The target was Carrier domain-containing protein, with the sequence: MTTALAGTAEFRTLLEEELGLYLEEEDLDRPLDDFPDWDSVLLLRLVTVVERVVGRRIPVADLLEVRTFRQMHQVVTEP

The starting nanobody, numbered sequentially along its chain, was: QVQLQESGGGLVQPGGSLRLSCAASGFTISNYDMYWVRQAPEKGLEWVSTIYDVGDETYYKDSVKGRFTVSRDNAKNTLYLQMNSLKPEDAAQYYCATLIEDETVTFYRGQGTQVTVSS

Here is the predicted structure of the unmutated complex.
């Protein structure tokens, strides 16, 4: 079991390095609709990267209803 | 060179069925998670289904569960989507897709195949 992505700092680093999304901590609470570059393609890329890091599958369906990056972080870090 | 080519779309009545095919070349589909995504006019790409490389476990968007079935034939390097009980809201351009990491995680999809459901 890995503790990767346990904090929002690690999550923001992953978004920056793997997806090219540069977010401040305050941005994690903004609606995803505020980020026009965020779409289903980027979501699929995120899932692939996160699964590799955390070592478990993250079903895309679990992420379709999140409204913010902070909610997204909560979903990908839950067992 | 990674290539994906979808086929099998067409015009169907509500309640009808279609089977989409996706021929892959330049990579071995059994080594990658494969996706079906779709795009209605003036909308973004919408995830429909996933089939995982390990175990062939499948997942579906809630609105298509029980109606759509994703599968693959690894010997033919081909992905399939069986669509039953089609509804007007399923009308879209359908794409098979995969994500392949080289320097970054790159999204590959084909040209798509059109599914039209007329009432």
């Amino acid at each position: 079991m890995t503790t990767a992505l346990a904090g929002t700092a690690e999550f923001r680093t992953l978004l920056e390095e793997e997806l090219g999304l540069y977010l401040e901590e305050e941005d994690l609470d903004r609606p995803l609709d505020d980020f026009p570059d965020w779409d289903s393609v980027l979501l699929l890329r995120l899932v692939t990267v996160v699964e590799r890091v955390v070592g478990r599958r993250i079903p895309v369906a679990d992420l379709l209803e999140v409204r913010t990056f902070r909610q997204m972080h909560q979903v990908v870090t839950e067992p | 060179q990674v290539q994906l080519q979808e086929s099998g779309g067409g015009l169907v009545q509500p309640g009808g069925s279609l089977r989409l095919s996706c021929a892959a070349s330049g990579f071995t589909i059994s080594n990658y998670d494969m996706y079906w995504v779709r795009q209605a006019p003036e909308k973004g790409l919408e995830w429909v289904s996933t089939i995982y490389d390990v175990g062939d476990e499948t997942y579906y968007k809630d609105s298509v569960k029980g109606r759509f079935t994703v599968s693959r034939d690894n010997a033919k390097n081909t992905l399939y989507l069986q669509m039953n009980s089609l509804k007007p809201e399923d009308a879209a351009q359908y794409y098979c897709a995969t994500l392949i990491e080289d320097e970054t995680v790159t999204f590959y999809r084909g040209q798509g195949t059109q599914v039209t459901v007329s009432s």

All structures and binding outcomes described here were predicted by computation, and none was measured.

The first variant, p.Gly55Asp in CDR2, was predicted to be deleterious relative to the starting design. Binder Gly55 had made no stable contact with the target, and with aspartate there the complex could not be modelled with confidence. Added charge or lost backbone freedom may have been responsible, but the contacts offered no explanation. The starting design remained the baseline.

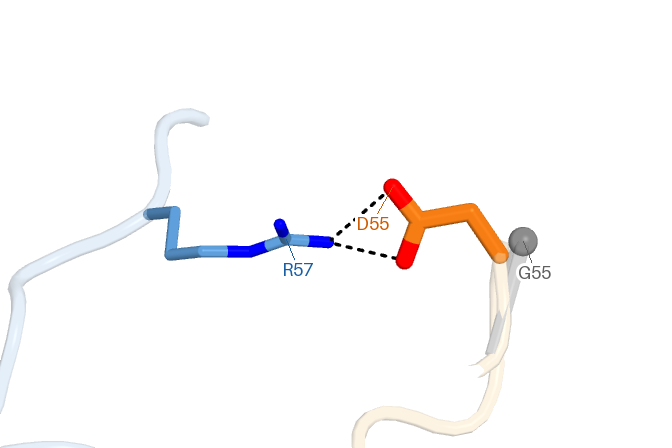
The p.Gly55Asp swap near target Arg57, with the old residue in gray, the new side chain in orange and the target in blue. Each close-up shows one of several predicted models, with close polar atoms joined by dashes; the description keeps to bonds found in a majority of the models.

Also in CDR2, p.Asp53Ala was predicted to be deleterious and was set aside. Binder Asp53 had formed a salt bridge with target Arg57, which the small, uncharged alanine could not provide. No reliable binding arrangement emerged, suggesting that a negative partner for this arginine helped to position the nanobody.

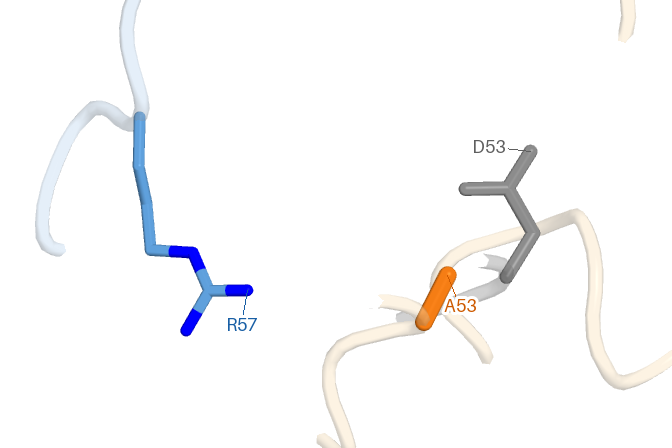
The p.Asp53Ala swap beside target Arg57.

The CDR1 swap p.Ile29Phe was predicted to be beneficial, and this variant became the baseline. Neither isoleucine nor phenylalanine touched the target consistently, so direct contacts did not account for the gain. The aromatic ring may have supported the loop from within the nanobody.

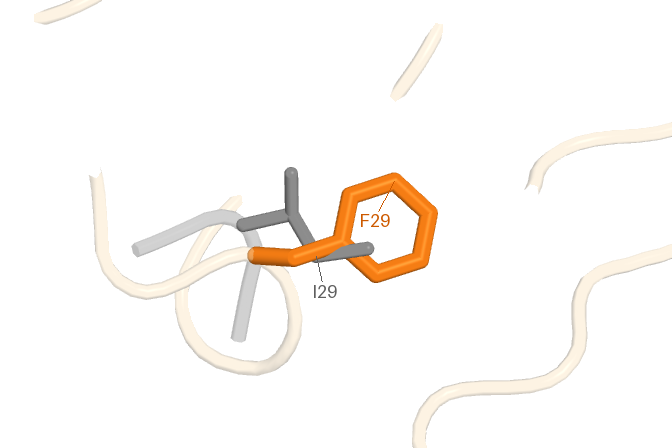
The p.Ile29Phe swap, with no target residue near enough to be drawn.

Repeated on the Phe29 baseline, p.Gly55Asp was predicted to be strongly deleterious. Once again, a glycine with no lasting target contact gave way to an aspartate, and the placement of the binder became uncertain. The change in CDR1 had not made this swap tolerable, and glycine was retained.

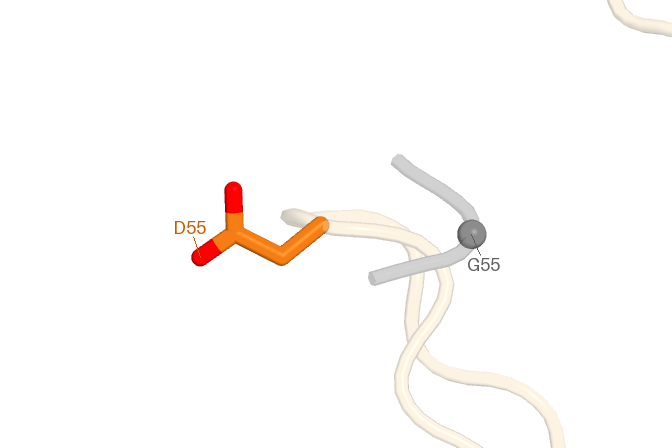
The p.Gly55Asp variant superimposed on the earlier design's pose, with no target residue within drawing range.

In CDR3, p.Leu99Val was predicted to be strongly beneficial and was carried forward. Binder Leu99 had rested against Leu44 and Arg45 on a target helix, and valine kept both contacts while adding target Thr48. Nearby, binder Val105 exchanged its packing on target Thr48 for Arg45, and binder Phe107 gained target Leu44. The shorter, β-branched side chain probably let CDR3 settle more snugly against the helix, even though binder Glu101 came close to the like charge of target Glu18.

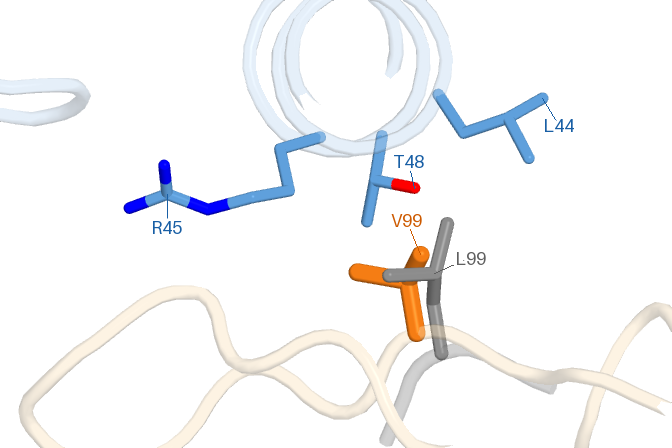
The p.Leu99Val swap with target Leu44, Arg45 and Thr48.

The prediction for p.Tyr32His in CDR1 was neutral, leaving the baseline unchanged. Neither ring engaged the target in a sustained way, consistent with a position that contributed little to the interface.

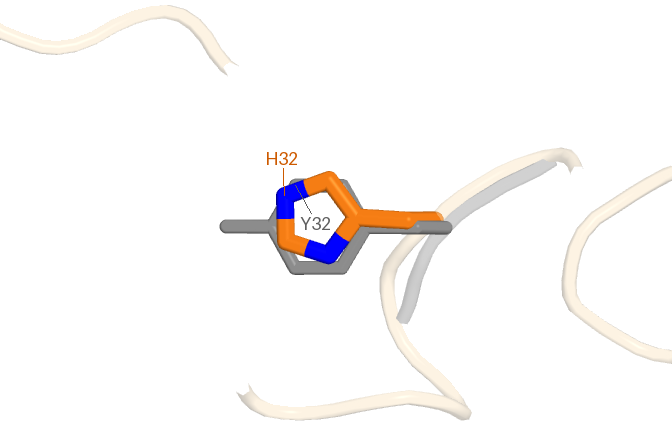
The p.Tyr32His swap, with no target residue close enough to appear.

The CDR2 variant p.Tyr52Trp was predicted to be deleterious and was not kept. Tyrosine and tryptophan both lay against target Arg57, as aromatic rings often do with arginine. The larger indole may have fitted less comfortably, although the unchanged contact did not reveal a cause.

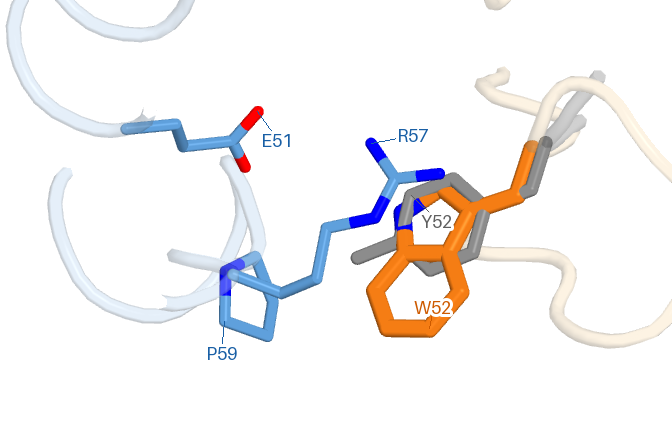
The p.Tyr52Trp swap among target Glu51, Arg57 and Pro59.

Spanning CDR1 and CDR2, p.Asp33Asn/p.Val54Glu/p.Gly55Asp was predicted to be beneficial, and all three swaps entered the baseline. Binder Asp33 had formed a salt bridge with target Arg57 but also sat near the negative charge of target Glu51. The uncharged Asn33 only grazed that glutamate, while binder Tyr52 now packed against it and formed a hydrogen bond to it. Binder positions 54 and 55 had previously lacked stable contacts; now Glu54 brushed target Arg57 and Asp55 formed a salt bridge with it. Binder Glu57 also paired with this arginine, whereas binder Asp53 no longer did. Packing was lost between binder Tyr59 and target Pro59, and between binder Phe107 and target Leu44.

Negative charge had apparently been moved away from the target's glutamate and regrouped around its arginine. No single swap could be credited, but the acceptance of Asp55, twice deleterious alone, suggested that its effect depended on the surrounding residues.

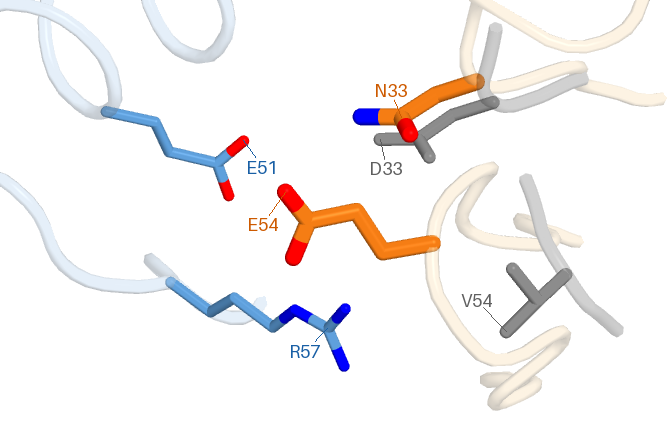
The p.Asp33Asn and p.Val54Glu swaps with target Glu51 and Arg57.

Three starting residues returned in p.Phe29Ile/p.Glu54Val/p.Val99Leu, which was predicted to be strongly deleterious and was discarded. Binder position 29 still had no stable contact, and position 54 still only skimmed target Arg57. Leu99 lost the valine's contact with target Thr48, which passed back to binder Val105. Binder Phe107 also lost target Arg45, while framework Trp47 gained target Leu44. The outcome agreed with the earlier single swaps at positions 29 and 99, though the share of each reversion was unresolved.

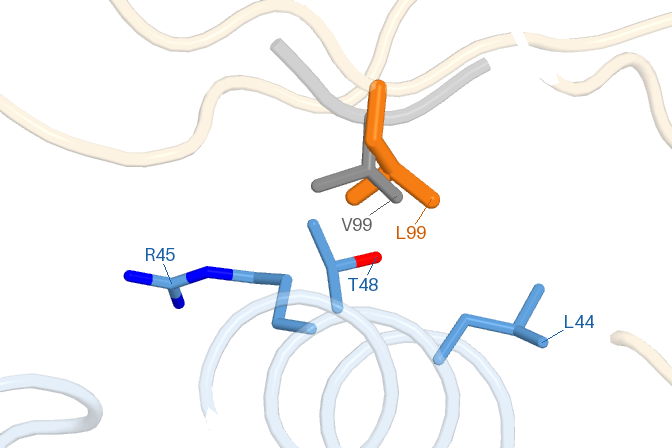
The p.Val99Leu swap with target Leu44, Arg45 and Thr48.

A strongly deleterious effect was predicted for p.Tyr52Val in CDR2, so tyrosine stayed. Valine still touched target Arg57 but lost both the packing and the hydrogen bond with target Glu51. The salt bridges from binder Asp55 and Glu57 to target Arg57 disappeared too. The tyrosine therefore seemed to serve two purposes, engaging the glutamate and holding the arginine where its acidic partners could reach it.

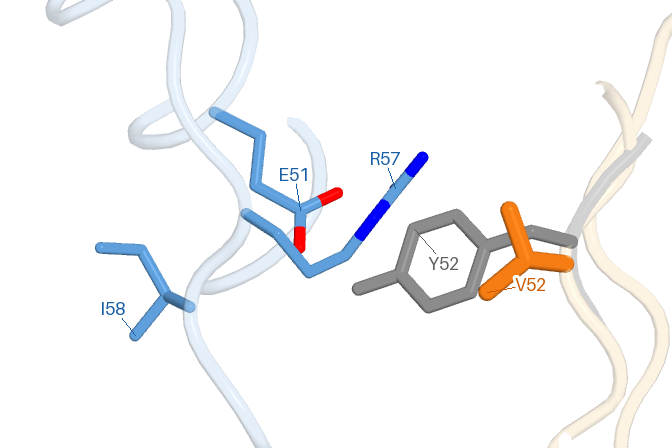
The p.Tyr52Val swap beside target Glu51, Arg57 and Ile58.

On this baseline, p.Tyr52Trp was again predicted to be deleterious and was not adopted. Tryptophan preserved the packing against target Glu51 and Arg57, and the neighbouring salt bridges survived, but the hydrogen bond to the glutamate was lost. New contacts from binder Tyr59 to target Pro59 and from binder Phe107 to target Leu44 did not compensate. An aromatic ring apparently did part of the job, while tyrosine's size and hydroxyl suited the site better.

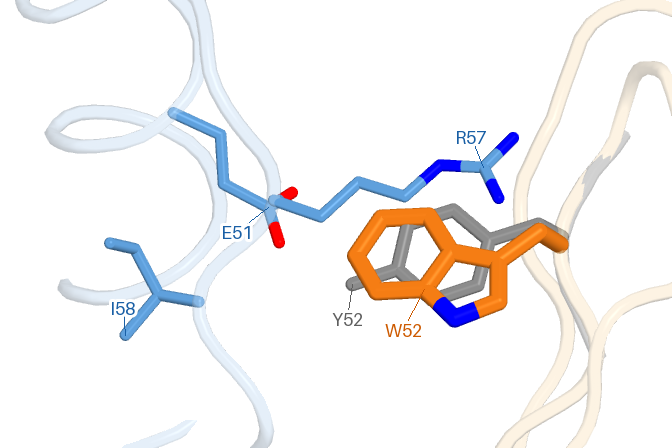
The p.Tyr52Trp swap beside target Glu51, Arg57 and Ile58.

With one swap in each CDR, p.Tyr35Ser/p.Asp55Pro/p.Glu101Lys was predicted to be strongly deleterious. Binder Ser35 still touched target Leu44, though serine offers less surface than tyrosine, and Pro55 gave up the salt bridge to target Arg57. Binder Lys101 turned the likely repulsion from target Glu18 into a salt bridge, but lost the salt bridge with target Arg52 and the packing on target Thr48. Hydrogen bonds appeared elsewhere, to target Glu51 and Ser40. The two lost charge pairs may have outweighed these gains, although the swaps were not separated. The baseline stood.

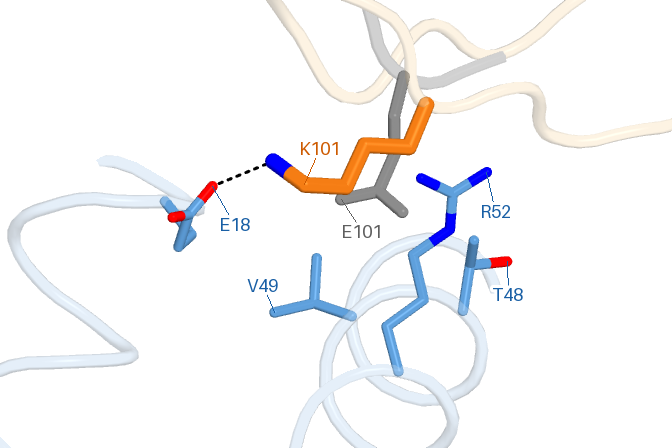
The p.Glu101Lys swap with target Glu18, Thr48, Val49 and Arg52.

The variant p.Tyr59Glu/p.Val99His/p.Val105Tyr, in CDR2 and CDR3, was also predicted to be strongly deleterious and was dropped. Where binder Tyr59 had only brushed target Arg57, Glu59 lay against target Pro59 and Val60 and hydrogen-bonded to the backbone of target Val60 and Ala61. Binder His99 kept the valine's packing partners and added a hydrogen bond to target Thr48. Binder Tyr105 spread over target Thr48, Val49 and Arg52, but lost the packing and backbone hydrogen bond with target Arg45. Binder Tyr52 also disengaged from target Glu51. Bulkier CDR3 residues may have shifted the interface, creating new contacts at the expense of more valuable ones.

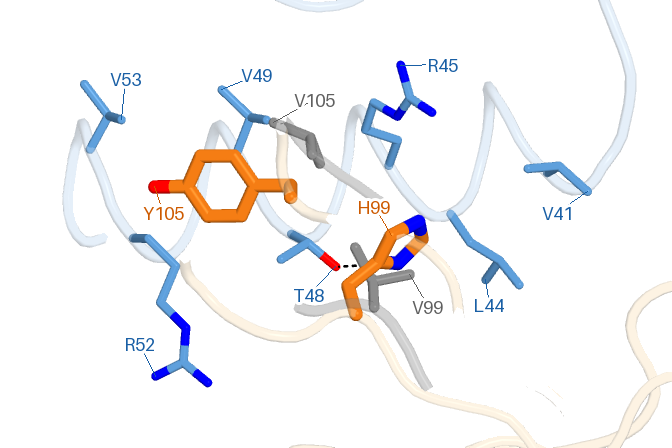
The p.Val105Tyr and p.Val99His swaps with target residues including Leu44, Arg45, Thr48, Val49 and Arg52.

In CDR2, p.Glu54Gln was predicted to be neutral, and the baseline kept glutamate. Both side chains made only glancing contact with target Arg57, which implied that a negative charge at binder position 54 mattered little.

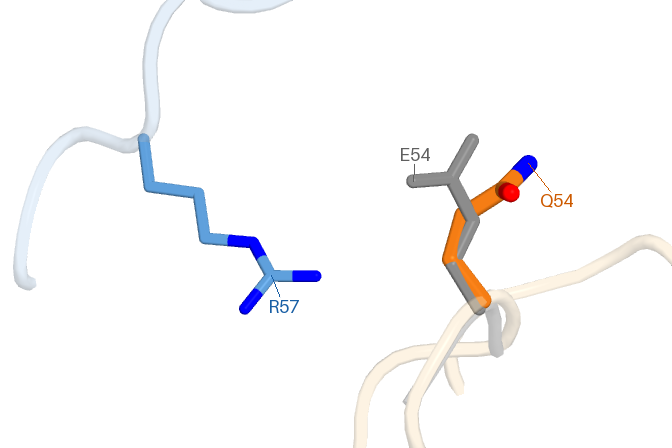
The p.Glu54Gln swap near target Arg57.

For p.Phe107Tyr in CDR3, the prediction was strongly deleterious, and phenylalanine was retained. Tyrosine maintained the packing against target Val41 and Arg45 and added target Leu44, so the contacts alone did not explain the penalty. One possibility was the cost of removing water from a hydroxyl group placed against a largely hydrophobic surface.

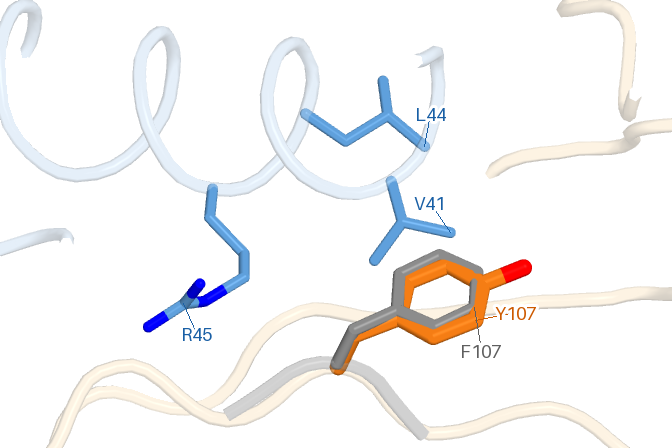
The p.Phe107Tyr swap with target Val41, Leu44 and Arg45.

The combination p.Tyr35Asp/p.Glu54Tyr/p.Val105His, across all three CDRs, was predicted to be strongly deleterious and was not carried forward. Binder Asp35 put a charge against target Leu44 where an aromatic ring had been, and Tyr54 lost the faint contact with target Arg57. Binder His105 gained a hydrogen bond to target Glu18 and kept the backbone hydrogen bond to target Arg45, but no longer packed against that arginine. Hydrogen bonds also formed elsewhere, to target Ser40 and Ile58. A carboxylate beside leucine was a plausible liability, although its effect was not isolated.

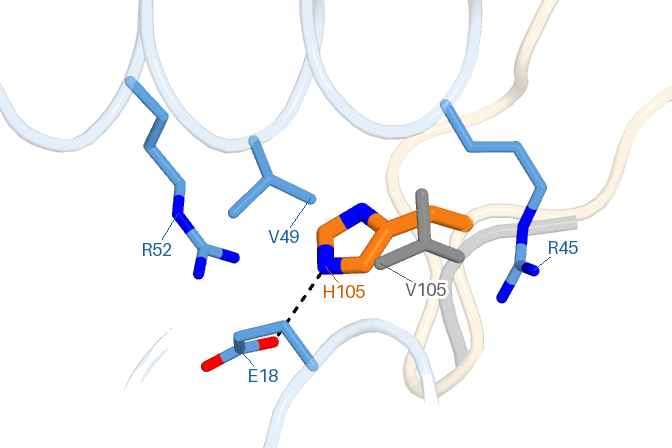
The p.Val105His swap with target Glu18, Arg45, Val49 and Arg52.

The single CDR3 swap p.Val105Arg was predicted to be strongly deleterious, leaving valine in place. Arginine preserved the backbone hydrogen bond to target Arg45 and the contact with target Val49, and it formed a salt bridge with target Glu18. However, it lost the packing on target Arg45 and brought positive charge close to target Arg52. Repulsion and poorer packing probably cost more than the new salt bridge returned.

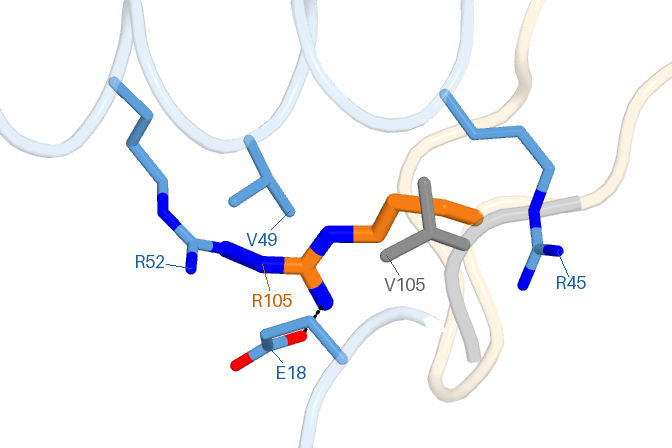
The p.Val105Arg swap with target Glu18, Arg45, Val49 and Arg52.

The best design overall carried p.Ile29Phe/p.Asp33Asn/p.Val54Glu/p.Gly55Asp/p.Leu99Val. Together these swaps were predicted to be strongly beneficial relative to the start, and the interface was modelled with confidence. Its sequence was: QVQLQESGGGLVQPGGSLRLSCAASGFTFSNYNMYWVRQAPEKGLEWVSTIYDEDDETYYKDSVKGRFTVSRDNAKNTLYLQMNSLKPEDAAQYYCATVIEDETVTFYRGQGTQVTVSS

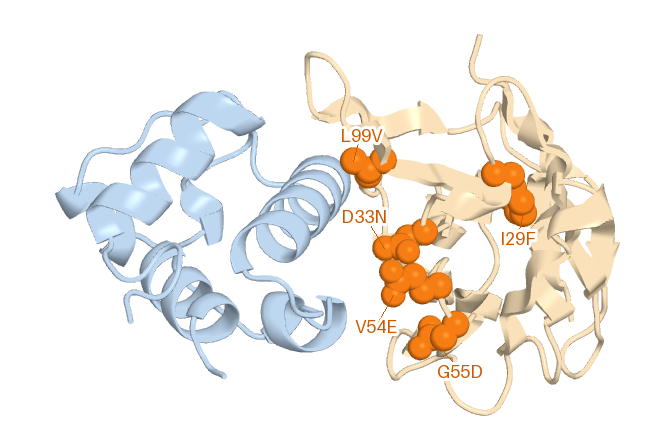
The whole final complex, with the target in pale blue, the binder in pale orange and the side chains that differ from the start as orange spheres.

Against the target's helical face from Val41 to Val49, the predictions favored nonpolar packing from the binder: compact valines at positions 99 and 105, phenylalanine at 107 and the ring of Tyr35. Binder Glu101 supplied a salt bridge to target Arg52. In the framework, which was never varied, Trp47 covered target Val60, Ala61 and Leu64, and the backbone of binder Leu45 hydrogen-bonded to target Ser40. Around target Glu51 and Arg57, the preferred binder arrangement was tyrosine at 52, acidic residues at 55 and 57 and an uncharged asparagine at 33. Binder Phe29 was favored without any stable target contact.

The predictions disfavored larger side chains at binder positions 99 and 105, a hydroxyl on the ring at 107, valine or tryptophan at 52, and Asp55 introduced alone. They also went against variants that removed an acidic partner of target Arg57 without supplying another, or that gained a bond to target Glu18 at the cost of established contacts along the helix.